# Designing a minibinder for a Streptomyces ATP/GTP-binding protein

Our target is an ATP/GTP-binding protein from Streptomyces, possibly a single domain of it: MAQEAVTKMRLLGADVGIAPKPGGTGTVGVPVWVWNGPSPQTTGPTSASATALGVTVTATATVQDVVWNFGNGTIVSCPFPGTPYSPSFGLTPPSKAGGQCGIAGYSRVGEYTVAATTTWAVHWVGGGQQGDLTTTRSSQAAVRIGELQVVGQ

Our starting minibinder is: DMKTVKLKKLKRSEDALKPQNITFGGIEIEFEEDNNVTIEFPEEPTEEQIRIVWAILSVFGFEISFEEFKKLVEKELQ

Backbone model:
């Protein structure tokens, strides 16, 4: 009689948050903010296990880093989820020291694809053994950047 | 007296990405293209070691029962 059980974990790419919002339009030279929406499947922690005849292996995963490619030659690594943009931040550029991620702005109008590459760190234990490994996932969002409109004097 | 097991085209979850190779207790698991897996044992594996390898594959998305896995391993070691 085989006694086996498996619990799986799902490791997804970032739940991409971006300001300006999808469908909105940003402005040249105005900061763009990005963040990874927290959940077990996008930031961790999350776990999986498998058991056969008294031997259990358990793996636990967390996000180690998210690398953001802004589609304009700029790449930013944020080893934290980032802070969702709030209107209270105004035109302040995101600061990594404050746990915020993004760029100070695009220099050209256009539509850009912002791509996130998530690195998951996985630690497993079982059978008196243990190990570590990494795996990656991808996700993306679009951002539209227009010119600053000057209204009168 | 190293023993090498090569398993080909195992079923795996489509939303799992290939993990990095795993080494423990002298055993090495190499995750290859097309869901091929190579396992190197330092000597003839015990059933407990086969269970551990199966459990590792299972937590990393490979979909195979322990009994089917054990049968494949034993066939490869003949």
């Amino acid at each position: 009689m085989a006694q086996e059980a498996v619990t799986k974990m799902r490791l997804l790419g970032a739940d991409v948050g971006i300001a300006p919002k999808p469908g909105g339009t940003g402005t040249v030279g105005v900061p763009v903010w990005v963040w990874n929406g927290p959940s077990p499947q996008t930031t961790g922690p999350t776990s999986a296990s498998a058991t056969a005849l008294g031997v259990t292996v358990t793996a636990t995963a967390t996000v180690q880093d998210v690398v953001w490619n802004f589609g304009n030659g700029t790449i930013v690594s944020c080893p934290f989820p980032g802070t969702p943009y709030s209107p209270s931040f105004g035109l302040t550029p995101p600061s990594k020291a404050g746990g915020q991620c993004g760029i100070a702005g695009y220099s050209r109008v256009g539509e850009y694809t912002v791509a996130a590459t998530t690195t998951w760190a996985v630690h497993w234990v079982g059978g008196g053994q243990q190990g570590d490994l990494t795996t990656t996932r991808s996700s993306q969002a679009a951002v539209r950047i227009g010119e600053l409109q000057v209204v009168g004097q | 007296d190293m023993k090498t097991v090569k398993l080909k085209k195992l079923k795996r979850s489509e939303d799992a990405l290939k993990p990095q190779n795993i080494t423990f207790g002298g055993i090495e698991i190499e995750f290859e293209e097309d869901n091929n897996v190579t396992i190197e044992f330092p000597e003839e594996p015990t059933e407990e070691q086969i269970r551990i390898v199966w459990a590792i594959l299972s937590v990393f998305g490979f979909e195979i029962s322990f009994e089917e896995f054990k049968k494949l391993v034993e066939k490869e070691l003949q």

Everything I describe, structures and outcomes alike, comes from computer predictions of the interface, not from measurements.

## The loop at position 20 and the helices

We begin with Q20P, and the way I see it, this replacement is a non-event for predicted binding. The binder's Q20 sits in a loop, hydrogen bonding to both the backbone and the side chain of the target's T134. Proline gives up those bonds and rests against the target's L133 instead. The trade seems roughly even, so the starting design remains our incumbent, the best so far.

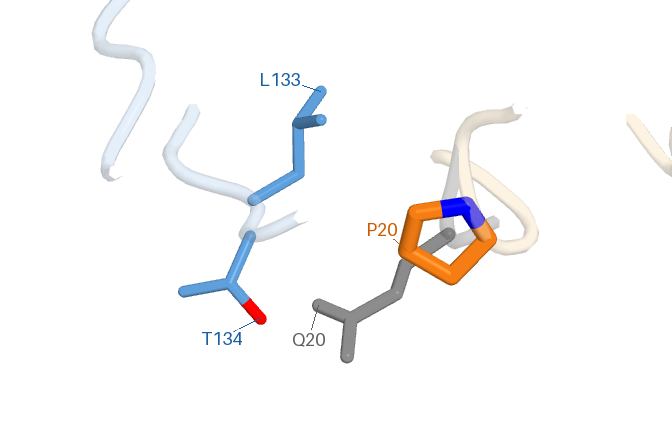
Q20P beside the target's L133 and T134, with the old side chain in gray, the new one in orange and target residues in blue. The close-ups each come from a single predicted structure, whose polar contacts are dashed; the discussion ignores those that don't recur across predictions.

Next is E48D, in the binder's first helix, and against this target the prediction is unfavorable. Glutamate only grazes the target's V55, and aspartate, one carbon shorter, makes no lasting contact. The binder's V59 also loses touch with the target's A59. Perhaps the helix settles differently, but these contacts explain little. We keep E48.

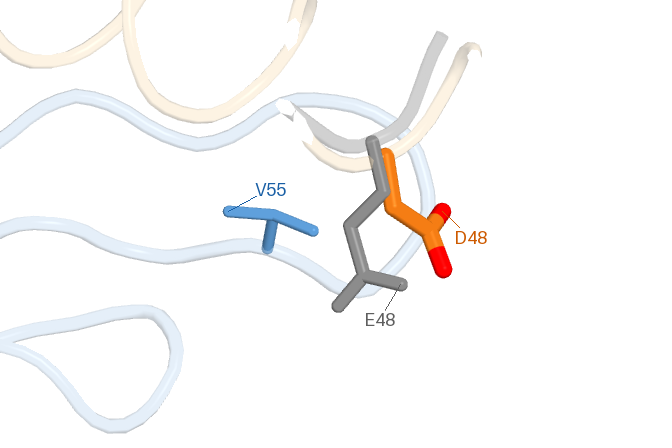
E48D near the target's V55.

Variant F66Y, in the second helix, shows a gain in computed affinity. Phenylalanine lies against the target's A52, while its backbone hydrogen bonds to the target's E4. Tyrosine preserves both interactions and also reaches the target's L53, so the slightly longer side chain may cover the patch more fully. This becomes the incumbent.

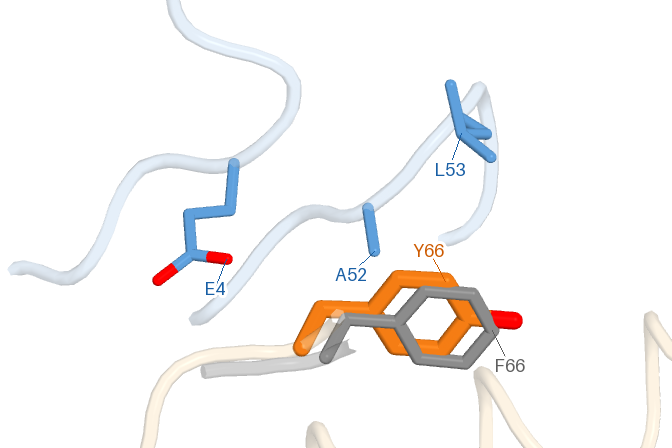
F66Y with the target's E4, A52 and L53.

Step four pairs Q20P with I56V, and the computed call is favorable. Proline again exchanges hydrogen bonding to the target's T134 for contact with L133. In the first helix, valine touches the target's V57 and W124 just as isoleucine does, with one carbon fewer. You may want to credit valine, since proline made little difference earlier, but we have not seen I56V alone, and the background now includes Y66. Both replacements go forward.

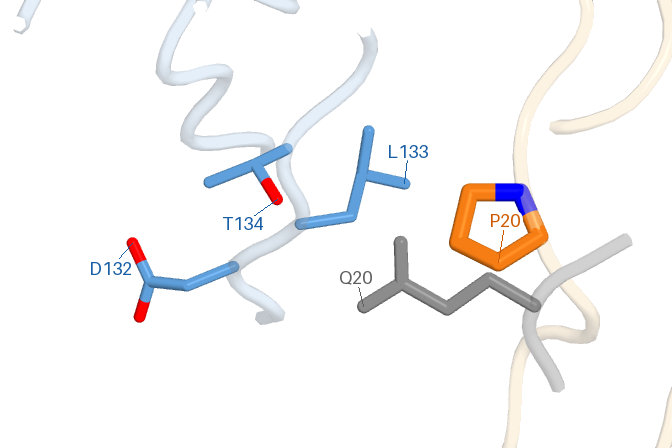
Q20P with the target's D132, L133 and T134.

Under Y66R, predicted affinity goes down sharply, and the model can no longer place the binder with confidence. Tyrosine offers a ring to the target's A52 and L53, and I infer that a flexible, charged side chain suits those nonpolar neighbors poorly. Y66 stays.

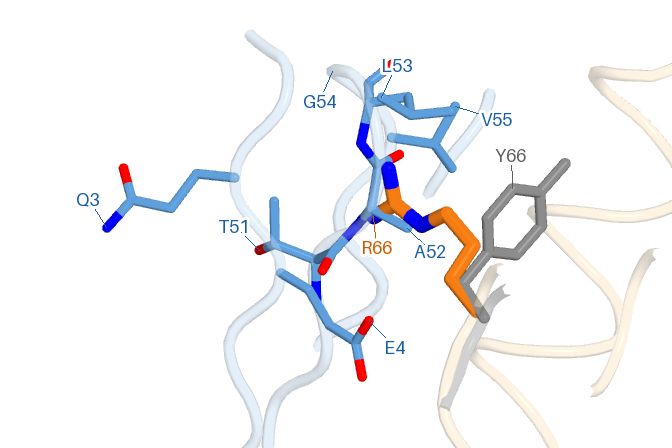
Y66R laid onto the earlier design's pose, near target residues including E4, A52 and L53.

As I read the prediction, I52E is a large loss for binding. The binder's I52, in the first helix, lies against the target's G127. Glycine has no side chain, so its neighbors come close to the backbone, and a carboxylate there might shed water without finding a partner. No reliable pose emerges, so that remains an inference. We keep isoleucine.

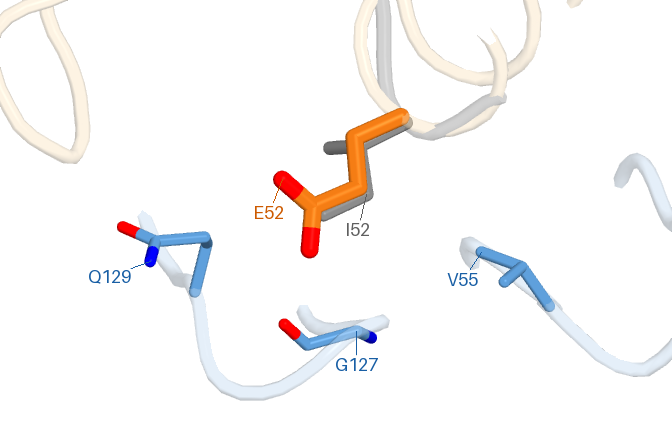
I52E laid onto the earlier design's pose, with the target's V55, G127 and Q129.

## The loop at position 18

For K18V against the target, the forecast is essentially no effect. The binder's lysine merely brushes the target's T135 and R137, and valine brushes only T135. A position this peripheral apparently accepts either a charged or a nonpolar side chain. The incumbent stands.

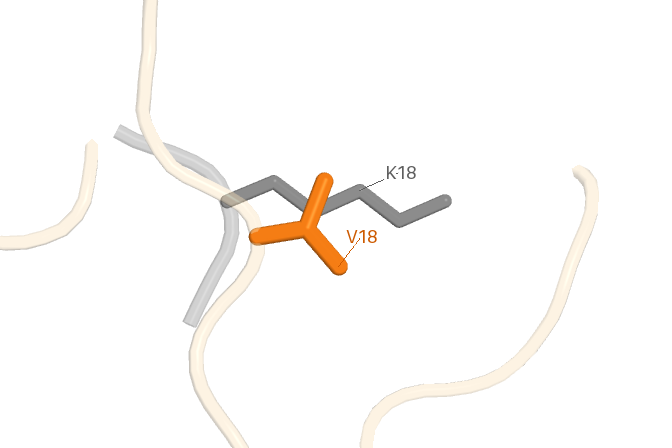
K18V, with no target residue close enough to be drawn.

## The first helix and the neighboring strand

Variant A55L shows a large loss in modelled affinity. The binder's alanine sets its methyl group against the target's A50 and V57, while with leucine the binding arrangement becomes uncertain. I suspect the helix lies too close to the target's strands to admit a branched side chain.

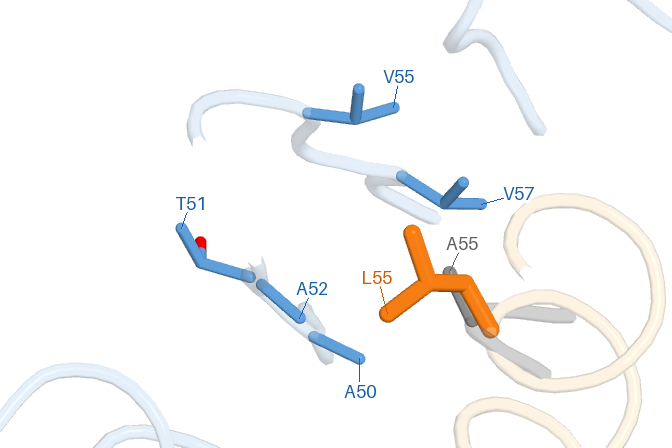
A55L among the target's A50, T51, A52, V55 and V57.

We then evaluate A55M, and the computed call is strongly unfavorable, again without a dependable pose. Methionine is unbranched and flexible, yet it too seems unable to take alanine's place against the target's A50 and V57. Both replacements are hydrophobic, which points to size as the problem. A55 stays.

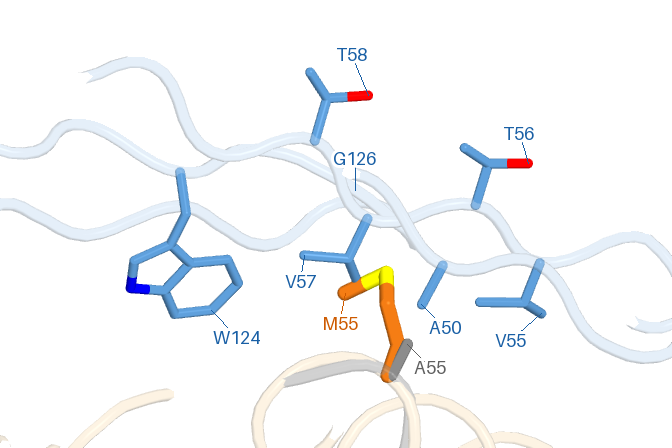
A55M laid onto the earlier design's pose, near target residues including A50, V57 and W124.

Under V56T, expected affinity goes down steeply, and the binder has no convincing placement. Threonine has nearly the shape of valine, but puts a hydroxyl where a methyl was. Since valine meets the target's V57 and W124, and isoleucine also serves here, the likely requirement is a nonpolar surface. We retain V56.

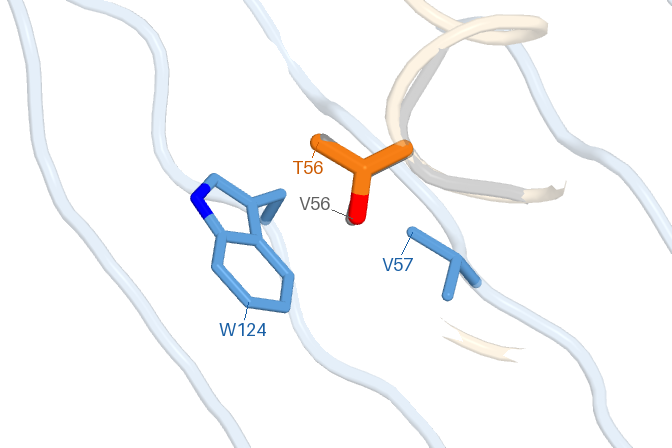
V56T laid onto the earlier design's pose, with the target's V57 and W124.

To my eye, F24L, in the binder's second strand, is a major loss for predicted binding. Leucine still touches the target's W124 and Q129, as phenylalanine does. But look farther away: the binder's R51 leaves the target's V55, its V56 leaves W124, and its Y66 leaves A52. The aromatic ring may help seat the whole binder, and we keep it.

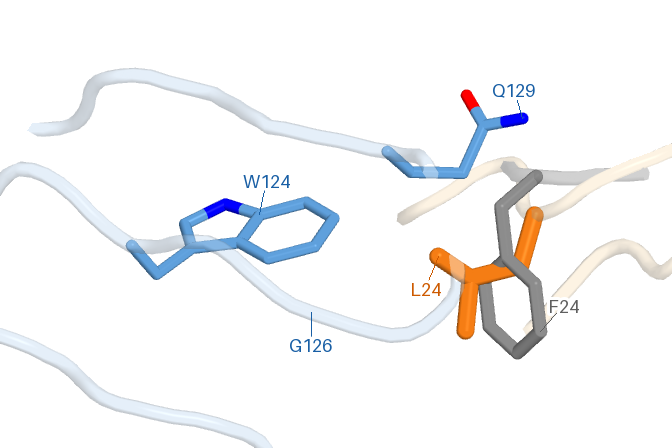
F24L with the target's W124, G126 and Q129, the old binder laid onto the new pose.

## Positions 66, 52 and 22

With Y66I, the model sees little effect on binding to the target. Isoleucine keeps the backbone hydrogen bond to the target's E4 and the contact with A52, and it leans on E4 in place of L53. So neither a ring nor the L53 contact appears essential, provided a largely nonpolar side chain fills the spot. Tyrosine remains in the incumbent.

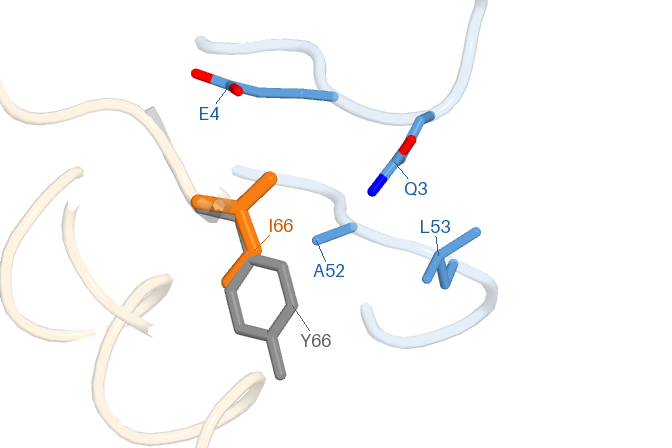
Y66I with the target's Q3, E4, A52 and L53.

The double variant I52E and Y66F shows a large loss in computed affinity, with no trustworthy pose. It brings a charge to the position facing the target's G127 and removes the hydroxyl from the ring beside the target's A52 and L53. I52E alone does comparable damage, so it could account for the result, though phenylalanine may contribute. Neither is kept.

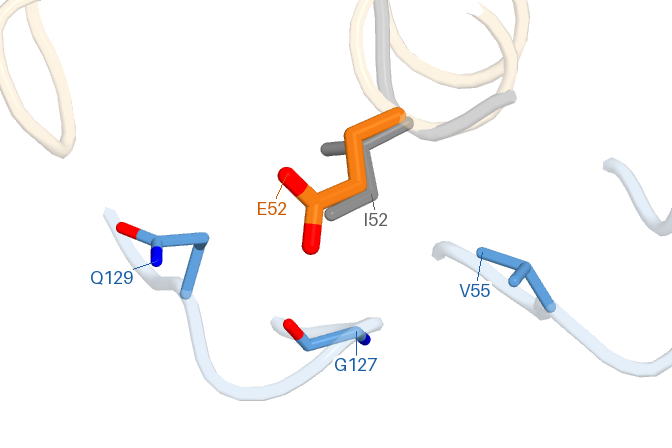
I52E from the double variant, laid onto the earlier design's pose, with the target's V55, G127 and Q129.

When we evaluate I52S, the predicted call is very unfavorable, and the placement is again uncertain. Serine is small and uncharged, so glutamate's charge is probably not the whole story at this position. Both replacements remove isoleucine's hydrophobic cover from the target's G127. I52 stays.

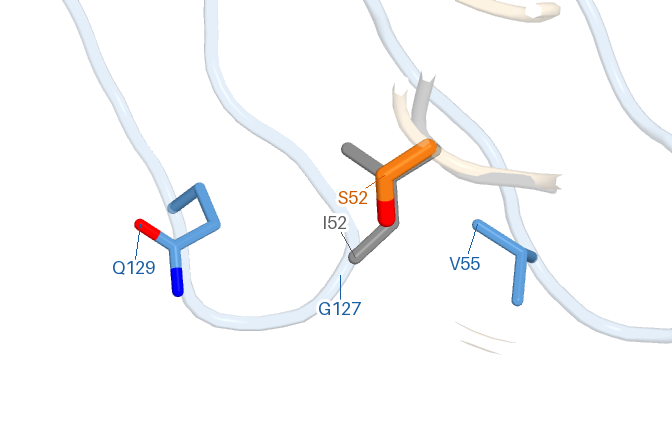
I52S laid onto the earlier design's pose, with the target's V55, G127 and Q129.

Under I22S, modelled affinity goes down a long way. From the binder's second strand, isoleucine nestles against the target's W124 and L133, whereas serine holds no consistent contact. It is presumably too short and too polar to cover those hydrophobic side chains. We keep I22.

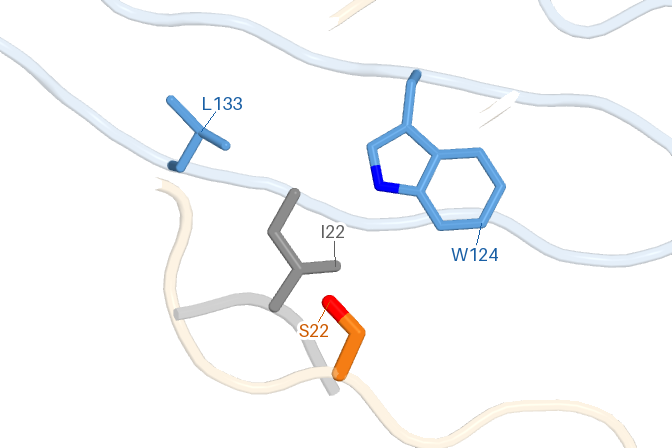
I22S with the target's W124 and L133.

The way I see it, I52F is a loss for predicted binding, though milder than with serine or glutamate. Phenylalanine keeps the contact with the target's G127 and adds V55, V57 and G126. Meanwhile, the binder's I22 loses the target's L133, its V56 loses W124, and its F60 loses V122. The ring seems to wedge in at its neighbors' expense, so extra local contact need not improve an interface. The incumbent is unchanged.

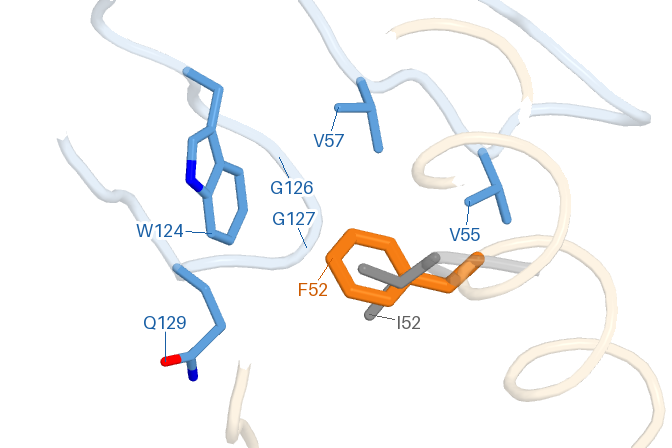
I52F among the target's V55, V57, W124, G126, G127 and Q129.

## The loop along the target's strand

Now L17E, and against this target the prediction is strongly favorable. In the binder's loop, leucine rests on the target's T135. Glutamate instead hydrogen bonds to both the backbone and the side chain of the target's T136.

The surrounding loop rearranges too. The binder's E14 gains a salt bridge with the target's R137, and its A16 settles against that arginine. The apparent costs are that the binder's R12 brings a like charge near R137, and its D15 loses a salt bridge with the target's R10. I infer that the new polar anchoring outweighs them. This is our new incumbent.

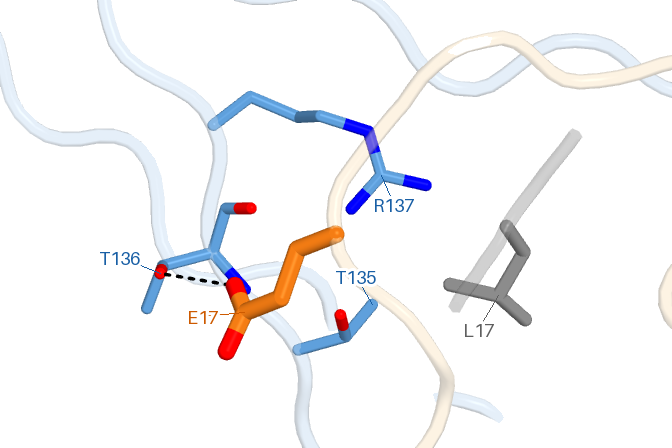
L17E with the target's T135, T136 and R137, the old binder laid onto the new pose.

Variant P20K shows a large loss in expected affinity. In the incumbent, proline lies against the target's L133 and T134, but lysine finds no stable partner. The binder's R12, E14 and A16 all lose their interactions with the target's R137. In exchange, the binder's D15 regains the target's R10, its E17 hydrogen bonds to T135, and its P19 touches L133. Glutamine held this position earlier by hydrogen bonding, so the loop may need some anchor here, which lysine fails to supply. Proline stays.

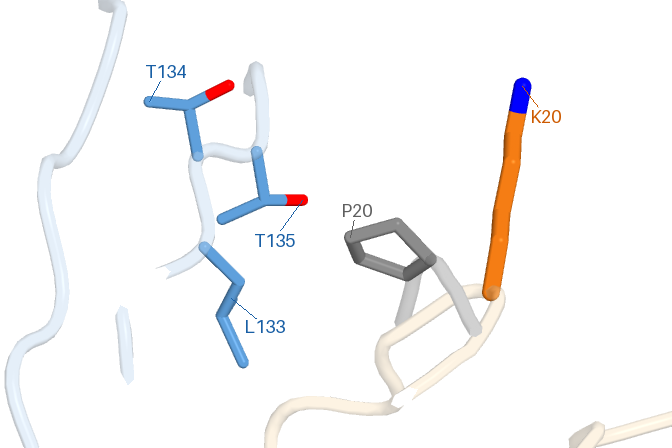
P20K with the target's L133, T134 and T135.

## The second helix at position 67

For E67Q, the computed call on binding is neutral. The binder's glutamate just skims the target's M1 and E4, and glutamine skims only E4. Removing a negative charge near another might sound helpful, but the contact is probably too slight to matter. We keep E67.

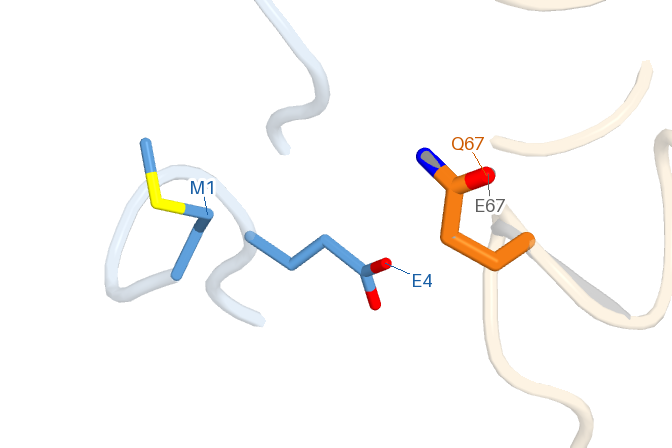
E67Q near the target's M1 and E4.

## What this target wants

Our best design carries L17E, Q20P, I56V and F66Y. It has a confidently modelled interface and is predicted to bind far better than the start.

Its sequence is: DMKTVKLKKLKRSEDAEKPPNITFGGIEIEFEEDNNVTIEFPEEPTEEQIRIVWAVLSVFGFEISYEEFKKLVEKELQ

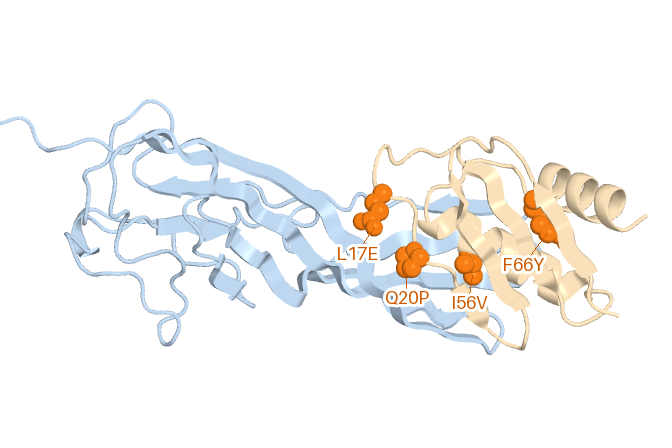
The whole final complex, with the target in pale blue, the binder in pale orange and side chains that differ from the start as orange spheres.

The predictions favor a closely fitted hydrophobic center. On the binder's first helix, that means isoleucine at 52 over the target's G127, a small alanine at 55 against A50 and V57, and valine or isoleucine at 56 against V57 and W124. From the binder's strand, I22 and the aromatic F24 also cover the target's W124. The binder's R51, W54, S58, V59, F60 and E63 supply further contacts, though we have not tested replacements there.

Around that center, the predictions favor tyrosine or isoleucine at binder position 66, beside the target's A52, and glutamate over aspartate at 48. In the binder's loop, they favor glutamate at 17 to hydrogen bond with the target's T136, and proline at 20 against L133 and T134, with E14 pairing with the target's R137. Binder positions 18 and 67 tolerate the replacements we tried.

What the predictions tell us to avoid in the binder is polar side chains at 22, 52 and 56, extra bulk at 52 and 55, leucine in place of the ring at 24, and long, positively charged side chains at 20 and 66.